# A helical minibinder against a DUF1934 domain-containing protein

## The starting interface

The starting design was a 94-residue helical minibinder set against a DUF1934 domain-containing protein from Legeriomycetaceae.

Target sequence: MENLITVQGMALLEEGESDVVALVFRILGNAKKEYRNGYYVTSESYSVNGKAHVTVQVVRDNQYRMLVIKCIKGVSEIKRGRISLIGYMSEYDYPNGMLICGQYSEFYTLDTKDKNAVPVGGSAFNNSTQISLVVETVARM

Starting binder sequence: SLSPEAEQKTKEALQKFVDNVKQPGGKDKIGEYGDDLLEDLYDILQDEGKMNKFHLVINVIKDMVKKVKNSKASKYDKFAQEAYDEIVEIHKNS

The two are predicted to dock like this:
Amino acid sequence: MENLITVQGMALLEEGESDVVALVFRILGNAKKEYRNGYYVTSESYSVNGKAHVTVQVVRDNQYRMLVIKCIKGVSEIKRGRISLIGYMSEYDYPNGMLICGQYSEFYTLDTKDKNAVPVGGSAFNNSTQISLVVETVARM
Amino acid sequence: SLSPEAEQKTKEALQKFVDNVKQPGGKDKIGEYGDDLLEDLYDILQDEGKMNKFHLVINVIKDMVKKVKNSKASKYDKFAQEAYDEIVEIHKNS
């Protein structure tokens, strides 16, 4: 079966933001979170003031929401990205969340008791120097 | 509960949202103004140490934005007051 996200996701992105989505797909591939391993990866995007924001959803076996990834353009949008991710994880019951731009990643887990998305301690990474830890973190999900 | 300072800042953030939406063409930007409001509340609640219930605050604001979008300007102050009251109530026993 085909990966259904790639063509639509790339068509919806501005050129400068395609690097973050490409990075996400490289991370997912290296973490084995891809179609051939039972994962469906979808994306949605919206534009705010001409700035595209991409949300990537990772679902196992067509039914188990596993990971939602919020792609932001850069560190200047980190707060807005965090708010969007916290809301999304809580609304759709994603147990894992990731906020990412080209330089930076951070991870969230959904508290099963109150459905509050909380940051995972020790899981904020510089993508340039710590990409293997980013991949390992996603792989353990 | 929220400190008097956090309550006042929350009122000011909600008033700023209402004032922005009331501007000519403001409703066309309501999504942006709602996001700005959530960023303000993020700062207020982070400084207060009350981020453990922020997902509930997000839902209060989303509901208020929907009501404002679908109403006349004469209703905006009422909906903002209701959102303020809900935010205070969320934190009443914390």

Binder helix 2 faced the target's Lys79, Arg80, Arg82 and Ile83, with Asp36, Glu39 and Asp43 forming salt bridges and Leu38 and Tyr42 providing packing. On binder helix 3, Phe54 and Ile58 also lay against target Ile83, Asn52 and His55 hydrogen-bonded to the target's Asp114–Asn116 stretch, and Lys62 paired with target Glu91.

All structures and binding changes described here were computational predictions, not experimental observations. Each mutant was made from, and compared with, the best design so far, called the incumbent. Mutations always refer to the binder.

## Contacts along helices 2 and 3

Glu39→Trp was predicted to destabilize the complex severely. The glutamate on helix 2 had packed against target Lys79, Arg80 and Ile83 while forming a salt bridge with Arg80. With tryptophan, no reliable binding arrangement emerged. A bulky, neutral ring was probably a poor match for this positively charged patch.

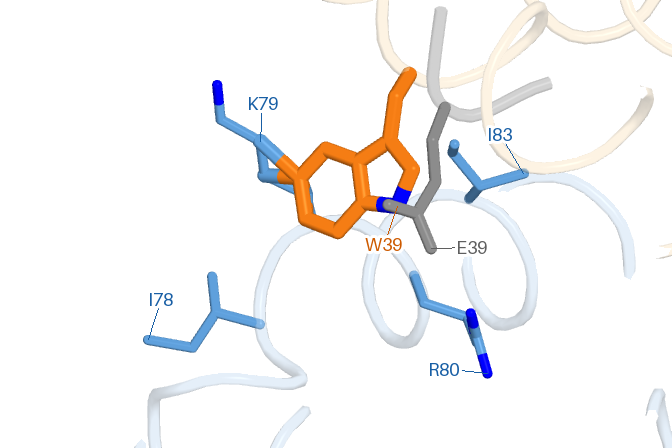
Glu39→Trp beside target Ile78, Lys79, Arg80 and Ile83, with the old side chain in gray, the new one in orange and target residues in blue. In every panel, a dashed line is a polar contact in that particular model; the discussion ignores those that don't recur across predictions.

Glu39→Asp was also computed to be highly unfavorable. Aspartate kept the salt bridge to target Arg80 and still touched Lys79, but no longer reached Ile83. Charge alone was evidently insufficient, and the extra methylene of glutamate may have positioned the carboxylate better while adding packing surface.

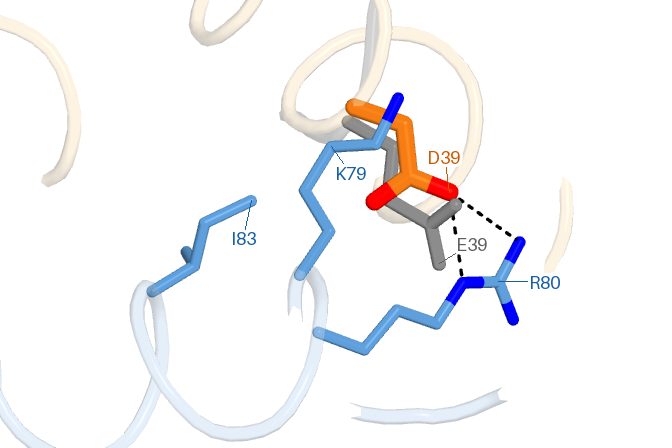
Glu39→Asp with target Lys79, Arg80 and Ile83.

Leu38→Phe + His55→Gln was predicted to cause a large destabilization. Leu38 had rested on target Ile83, while His55 had packed against target Ser90, Lys115 and Asn116 and hydrogen-bonded to Asn116 and the Asp114 backbone. The mutant could not be placed on the target with confidence. Crowding by phenylalanine or loss of the histidine ring could each have been responsible.

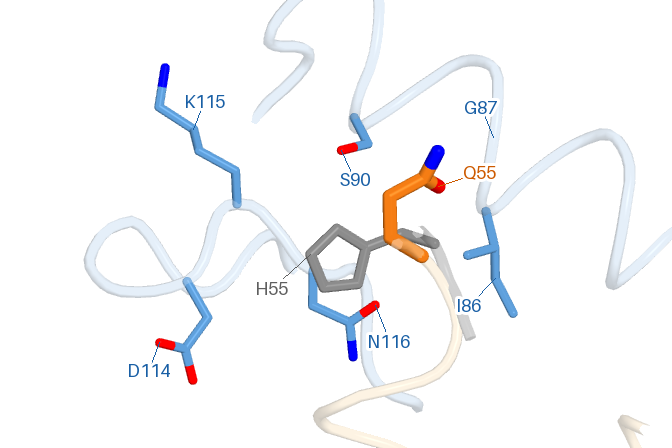
His55→Gln with target Ile86, Gly87, Ser90, Asp114, Lys115 and Asn116.

Asp43→Gly was computed to be strongly unfavorable. The aspartate on helix 2 had packed against target Lys79 and formed a salt bridge with it, whereas glycine made no lasting contact. Losing the charge pair was a likely cause, perhaps compounded by glycine's tendency to loosen helices.

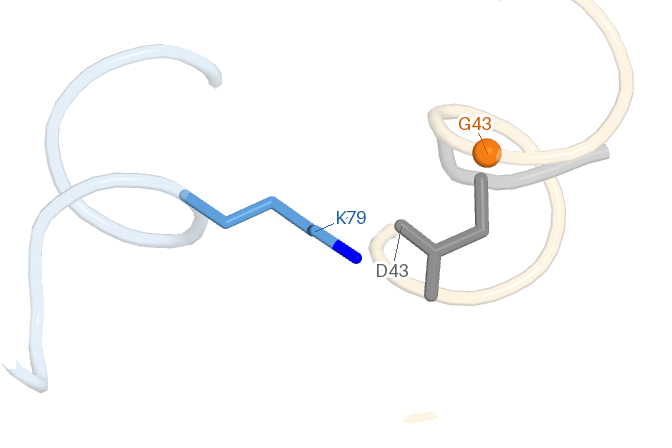
Asp43→Gly with target Lys79.

## The hydrophobic center and the periphery

Phe54→Met was predicted to stabilize the complex. Phenylalanine had packed on target Ile83, but methionine only grazed it, and the hydrogen bonds from the binder's Asn52 and His55 to target Asn116 disappeared. These losses did not explain the gain, although a flexible side chain may have let helix 3 settle more comfortably. This mutant became the incumbent.

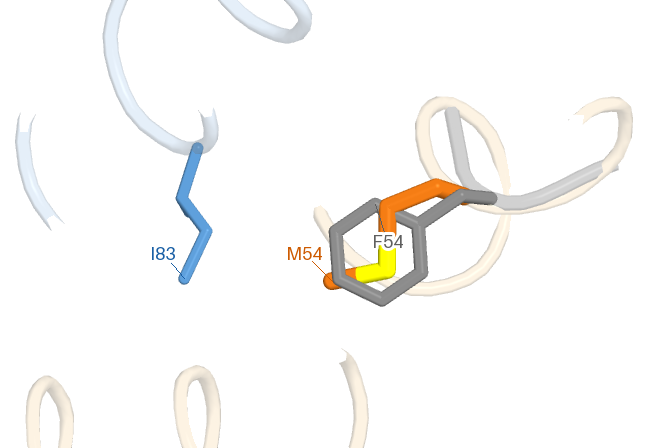
Phe54→Met with target Ile83.

Asp47→Ala was computed to be essentially neutral. Neither side chain made a persistent target contact from this position on helix 2, so the charge appeared dispensable. The mutation was not kept.

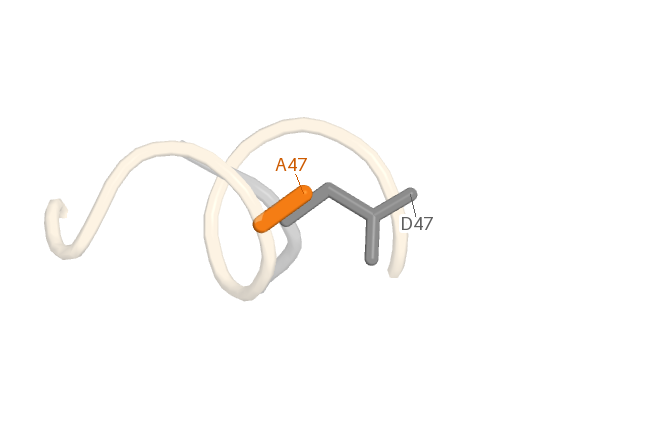
Asp47→Ala, with no target residue close enough to be drawn.

Tyr84→Phe likewise left predicted stability about the same. The position lay on helix 4, away from the target, where removing a hydroxyl had no interface contact to disturb. The incumbent was unchanged.

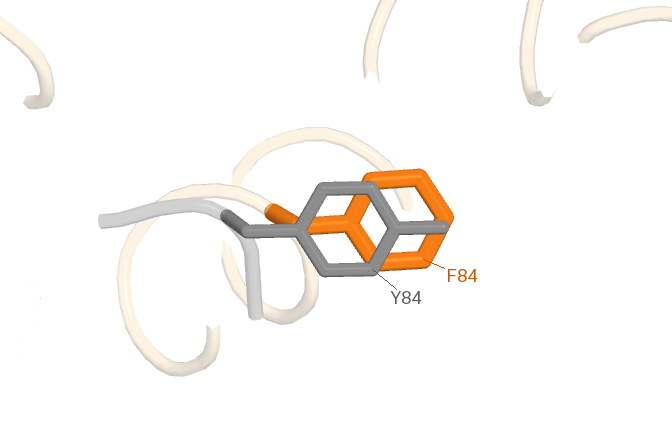
Tyr84→Phe, with no target residue near enough to show.

For Tyr42→Ile, the prediction was a sharp destabilization. The tyrosine on helix 2 had spread across target Lys79, Arg82 and Ile83, and the mutant yielded no dependable docked structure. A short, β-branched side chain probably could not replace a flat ring lying against the long side chains of lysine and arginine.

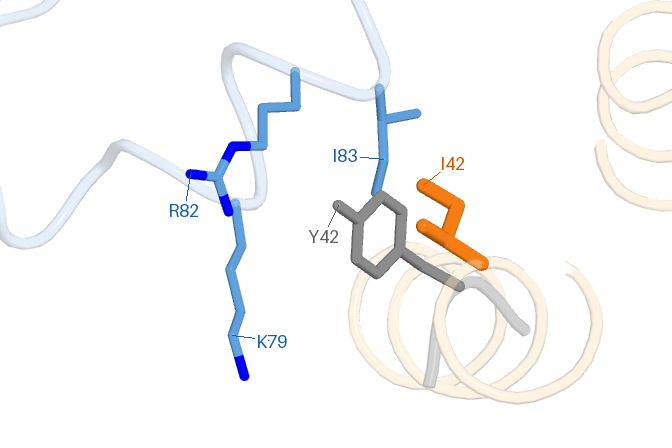
Tyr42→Ile with target Lys79, Arg82 and Ile83.

Asn52→Asp + Tyr84→Phe was computed to be favorable. Position 84 still made no contact, and Tyr84→Phe alone had been neutral in the same incumbent, which pointed to Asn52→Asp as the likely source. Its local contacts offered no explanation: an asparagine on helix 3 that had brushed target Asn116 became an aspartate near the like charge of target Asp114. Elsewhere, however, the binder's Asp35 began to pack against target Asn49 and to hydrogen-bond with its side chain and backbone, suggesting a shift in how the binder sat. Both mutations were carried forward in the new incumbent.

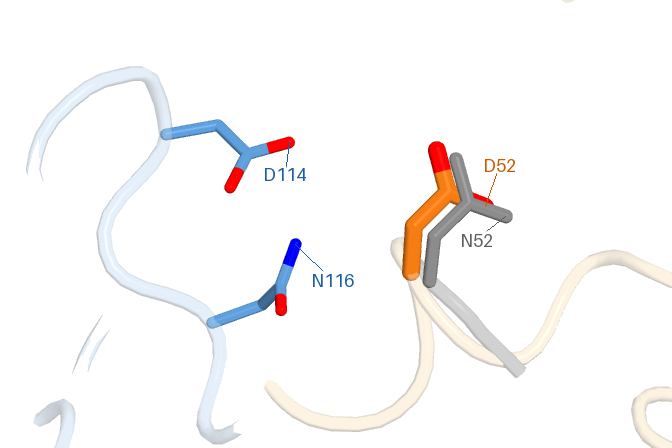
Asn52→Asp with target Asp114 and Asn116.

## The target's Val48–Gly50 loop and the adjacent helix

Asp35→Glu + Lys62→Arg was predicted to destabilize the complex. The incumbent's Asp35 had hydrogen-bonded to target Asn49 and Gly50 and packed against Asn49 and Arg80, but glutamate kept only the Arg80 contact. Arg62 preserved the salt bridge to target Glu91 while losing lysine's packing on Val48, and the binder's Val65 came away from Asn49. Both charges were conserved, so the longer side chains may have fitted the loop poorly, though their effects could not be separated.

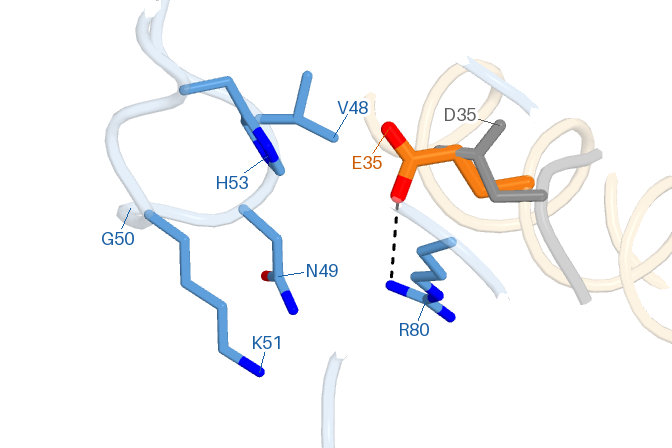
Asp35→Glu with target Val48, Asn49, Gly50, Lys51, His53 and Arg80.

Asp43→Glu made no appreciable difference to computed stability and was not adopted. Either acid formed the salt bridge with target Lys79. Together with the glycine result, this suggested that the position needed a negative charge but tolerated extra length, perhaps because lysine is flexible.

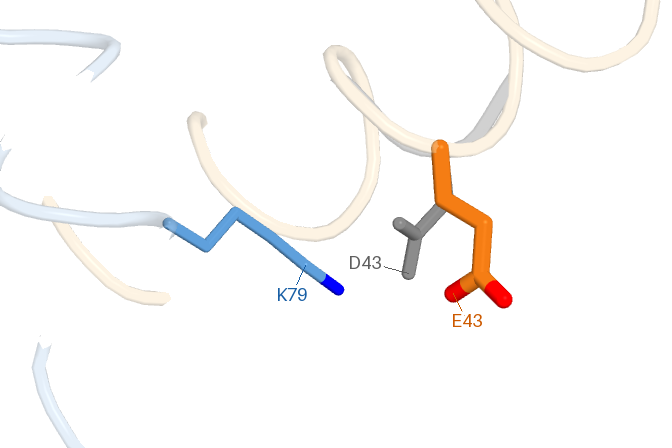
Asp43→Glu with target Lys79.

Gly34→Ala was computed to be unfavorable. The glycine on helix 2 had lightly touched target Asn49, and alanine made no consistent contact. The neighboring Asp35 lost its packing and hydrogen bonds with Asn49, while the binder's Glu32 gained a hydrogen bond to that residue. The added methyl group may have kept the loop from approaching as closely.

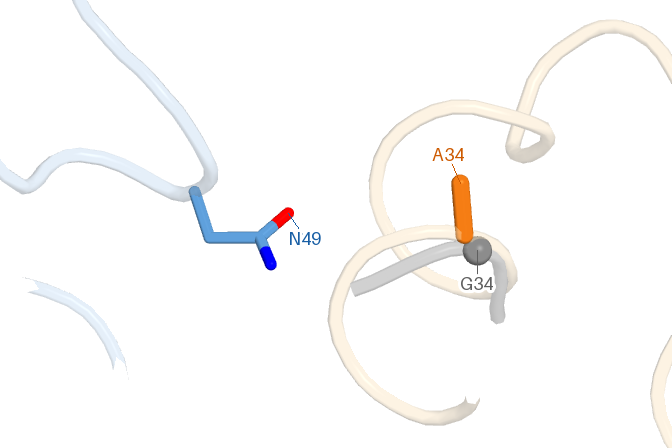
Gly34→Ala with target Asn49.

Tyr42→Phe was predicted to destabilize the complex as well. The ring still packed on target Lys79, Arg82 and Ile83, so the local contacts did not reveal why the hydroxyl mattered. Farther along the binder, Asp35 again released target Asn49 and Glu32 bonded to it instead. The penalty was smaller than for isoleucine in the earlier incumbent, consistent with the ring doing much of the work here.

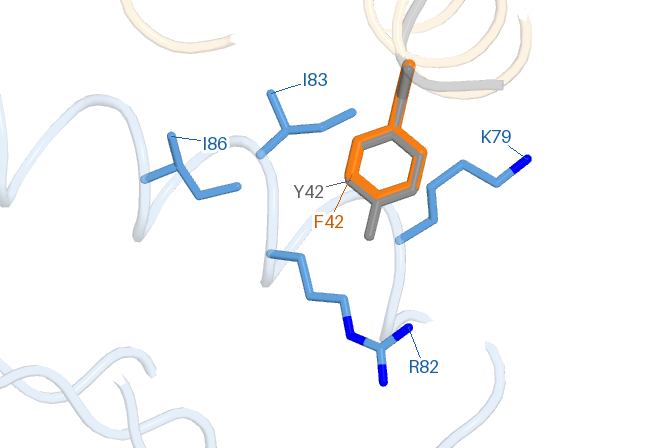
Tyr42→Phe with target Lys79, Arg82, Ile83 and Ile86.

Asp35→Tyr + Lys62→Tyr was computed to be very unfavorable. Tyr35 touched target Arg80 but made none of aspartate's hydrogen bonds to the loop. Tyr62 gave up both Val48 and the Glu91 salt bridge for a glancing contact with target Ser84. The binder's Val65 also left Asn49, and a new hydrogen bond from Glu32 to Asn49 did not compensate. Large neutral rings seemed ill suited to these polar contacts, but neither mutation was tested alone.

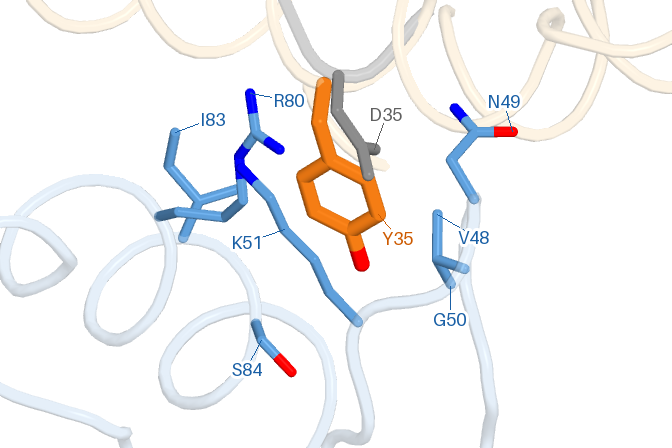
Asp35→Tyr with target Val48, Asn49, Gly50, Lys51, Arg80, Ile83 and Ser84.

With Glu39→Gly, the complex was predicted to be destabilized. The incumbent's glutamate had packed on target Lys79 and Arg80 and formed a salt bridge with Arg80, whereas glycine merely skimmed Lys79 and Ile83. The binder's Asp43 gained packing on Lys79, but Asp35 lost its hold on Asn49. The penalty was milder than for aspartate in the starting design, so a missing side chain may have cost less than a misplaced one, though the backgrounds differed.

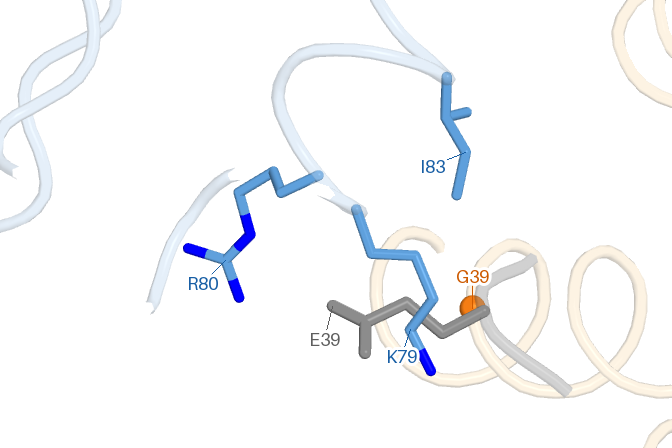
Glu39→Gly with target Lys79, Arg80 and Ile83.

Glu32→Gln + Glu39→Tyr was computed to be markedly unfavorable. Glu32 had only just reached target Gly50, and glutamine packed on Asn49 instead, while the binder's Asp35 lost its Asn49 contacts. Tyr39 kept contact with target Lys79 but lost Arg80, including the salt bridge. The other results at position 39 made tyrosine the likelier cause, without excluding a contribution from Gln32.

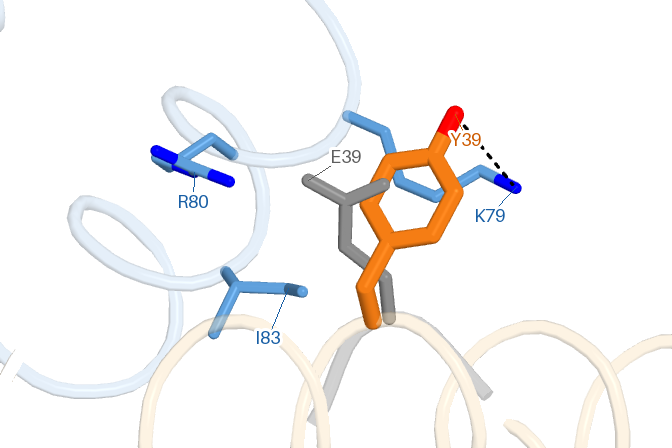
Glu39→Tyr with target Lys79, Arg80 and Ile83.

Ile58→Leu was predicted to destabilize the complex greatly. From helix 3, isoleucine had covered target Ile83, Ile86 and Gly87, whereas leucine reached only Ile83. The binder's Asp35 also traded its Asn49 contacts for a salt bridge with target Arg80. Because the two isomers are similarly hydrophobic, the result suggested that the branching pattern governed the fit over the shallow surface at Gly87.

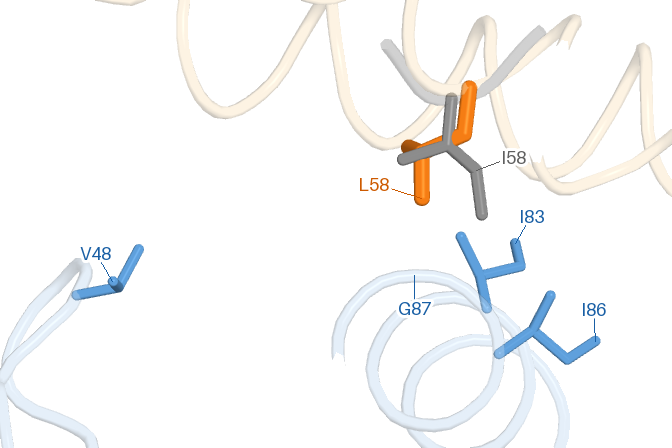
Ile58→Leu with target Val48, Ile83, Ile86 and Gly87.

## What the target wanted from a binder

The best design carried Asn52→Asp + Phe54→Met + Tyr84→Phe. Its interface was modelled with confidence, and its complex was predicted to be far more stable than the starting one.

Final binder sequence: SLSPEAEQKTKEALQKFVDNVKQPGGKDKIGEYGDDLLEDLYDILQDEGKMDKMHLVINVIKDMVKKVKNSKASKYDKFAQEAFDEIVEIHKNS

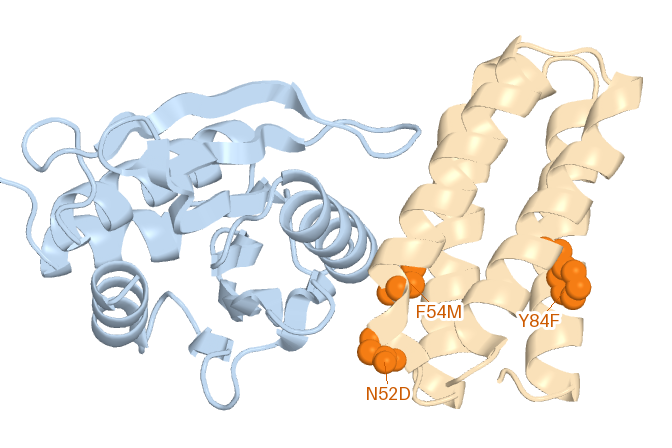
The whole final complex, with the target in pale blue, the binder in pale orange and the side chains that differ from the start as orange spheres.

The predictions favored acidic side chains facing target Lys79 and Arg80: glutamate specifically at binder position 39, and either acid at 43. Asp36 also paired with Arg80 but was never varied. Around target Ile83, they favored tyrosine at 42, isoleucine at 58 and methionine over phenylalanine at 54, with Leu38 completing the packing. His55 covered the target's Asp114–Asn116 stretch, and aspartate was accepted at nearby position 52 despite the like charge.

At the target's Val48–Gly50 loop, the favored arrangement had glycine at binder position 34, a short hydrogen-bonding aspartate at 35, Val65 against Asn49, and Lys62 spanning Val48 and Glu91. The evidence for Asp35, Leu38, His55 and Lys62 came from contacts and paired mutations, so their individual requirements were less certain. Positions 47 and 84 mattered little in the substitutions tried.

The predictions argued against aromatic rings or glycine in place of the salt-bridging residues, and against assuming that conservative swaps were safe at 39, 42 or 58. They also favored leaving the loop contact undisturbed, since every mutant that lost the hydrogen bonds between binder Asp35 and target Asn49 was computed to be unfavorable.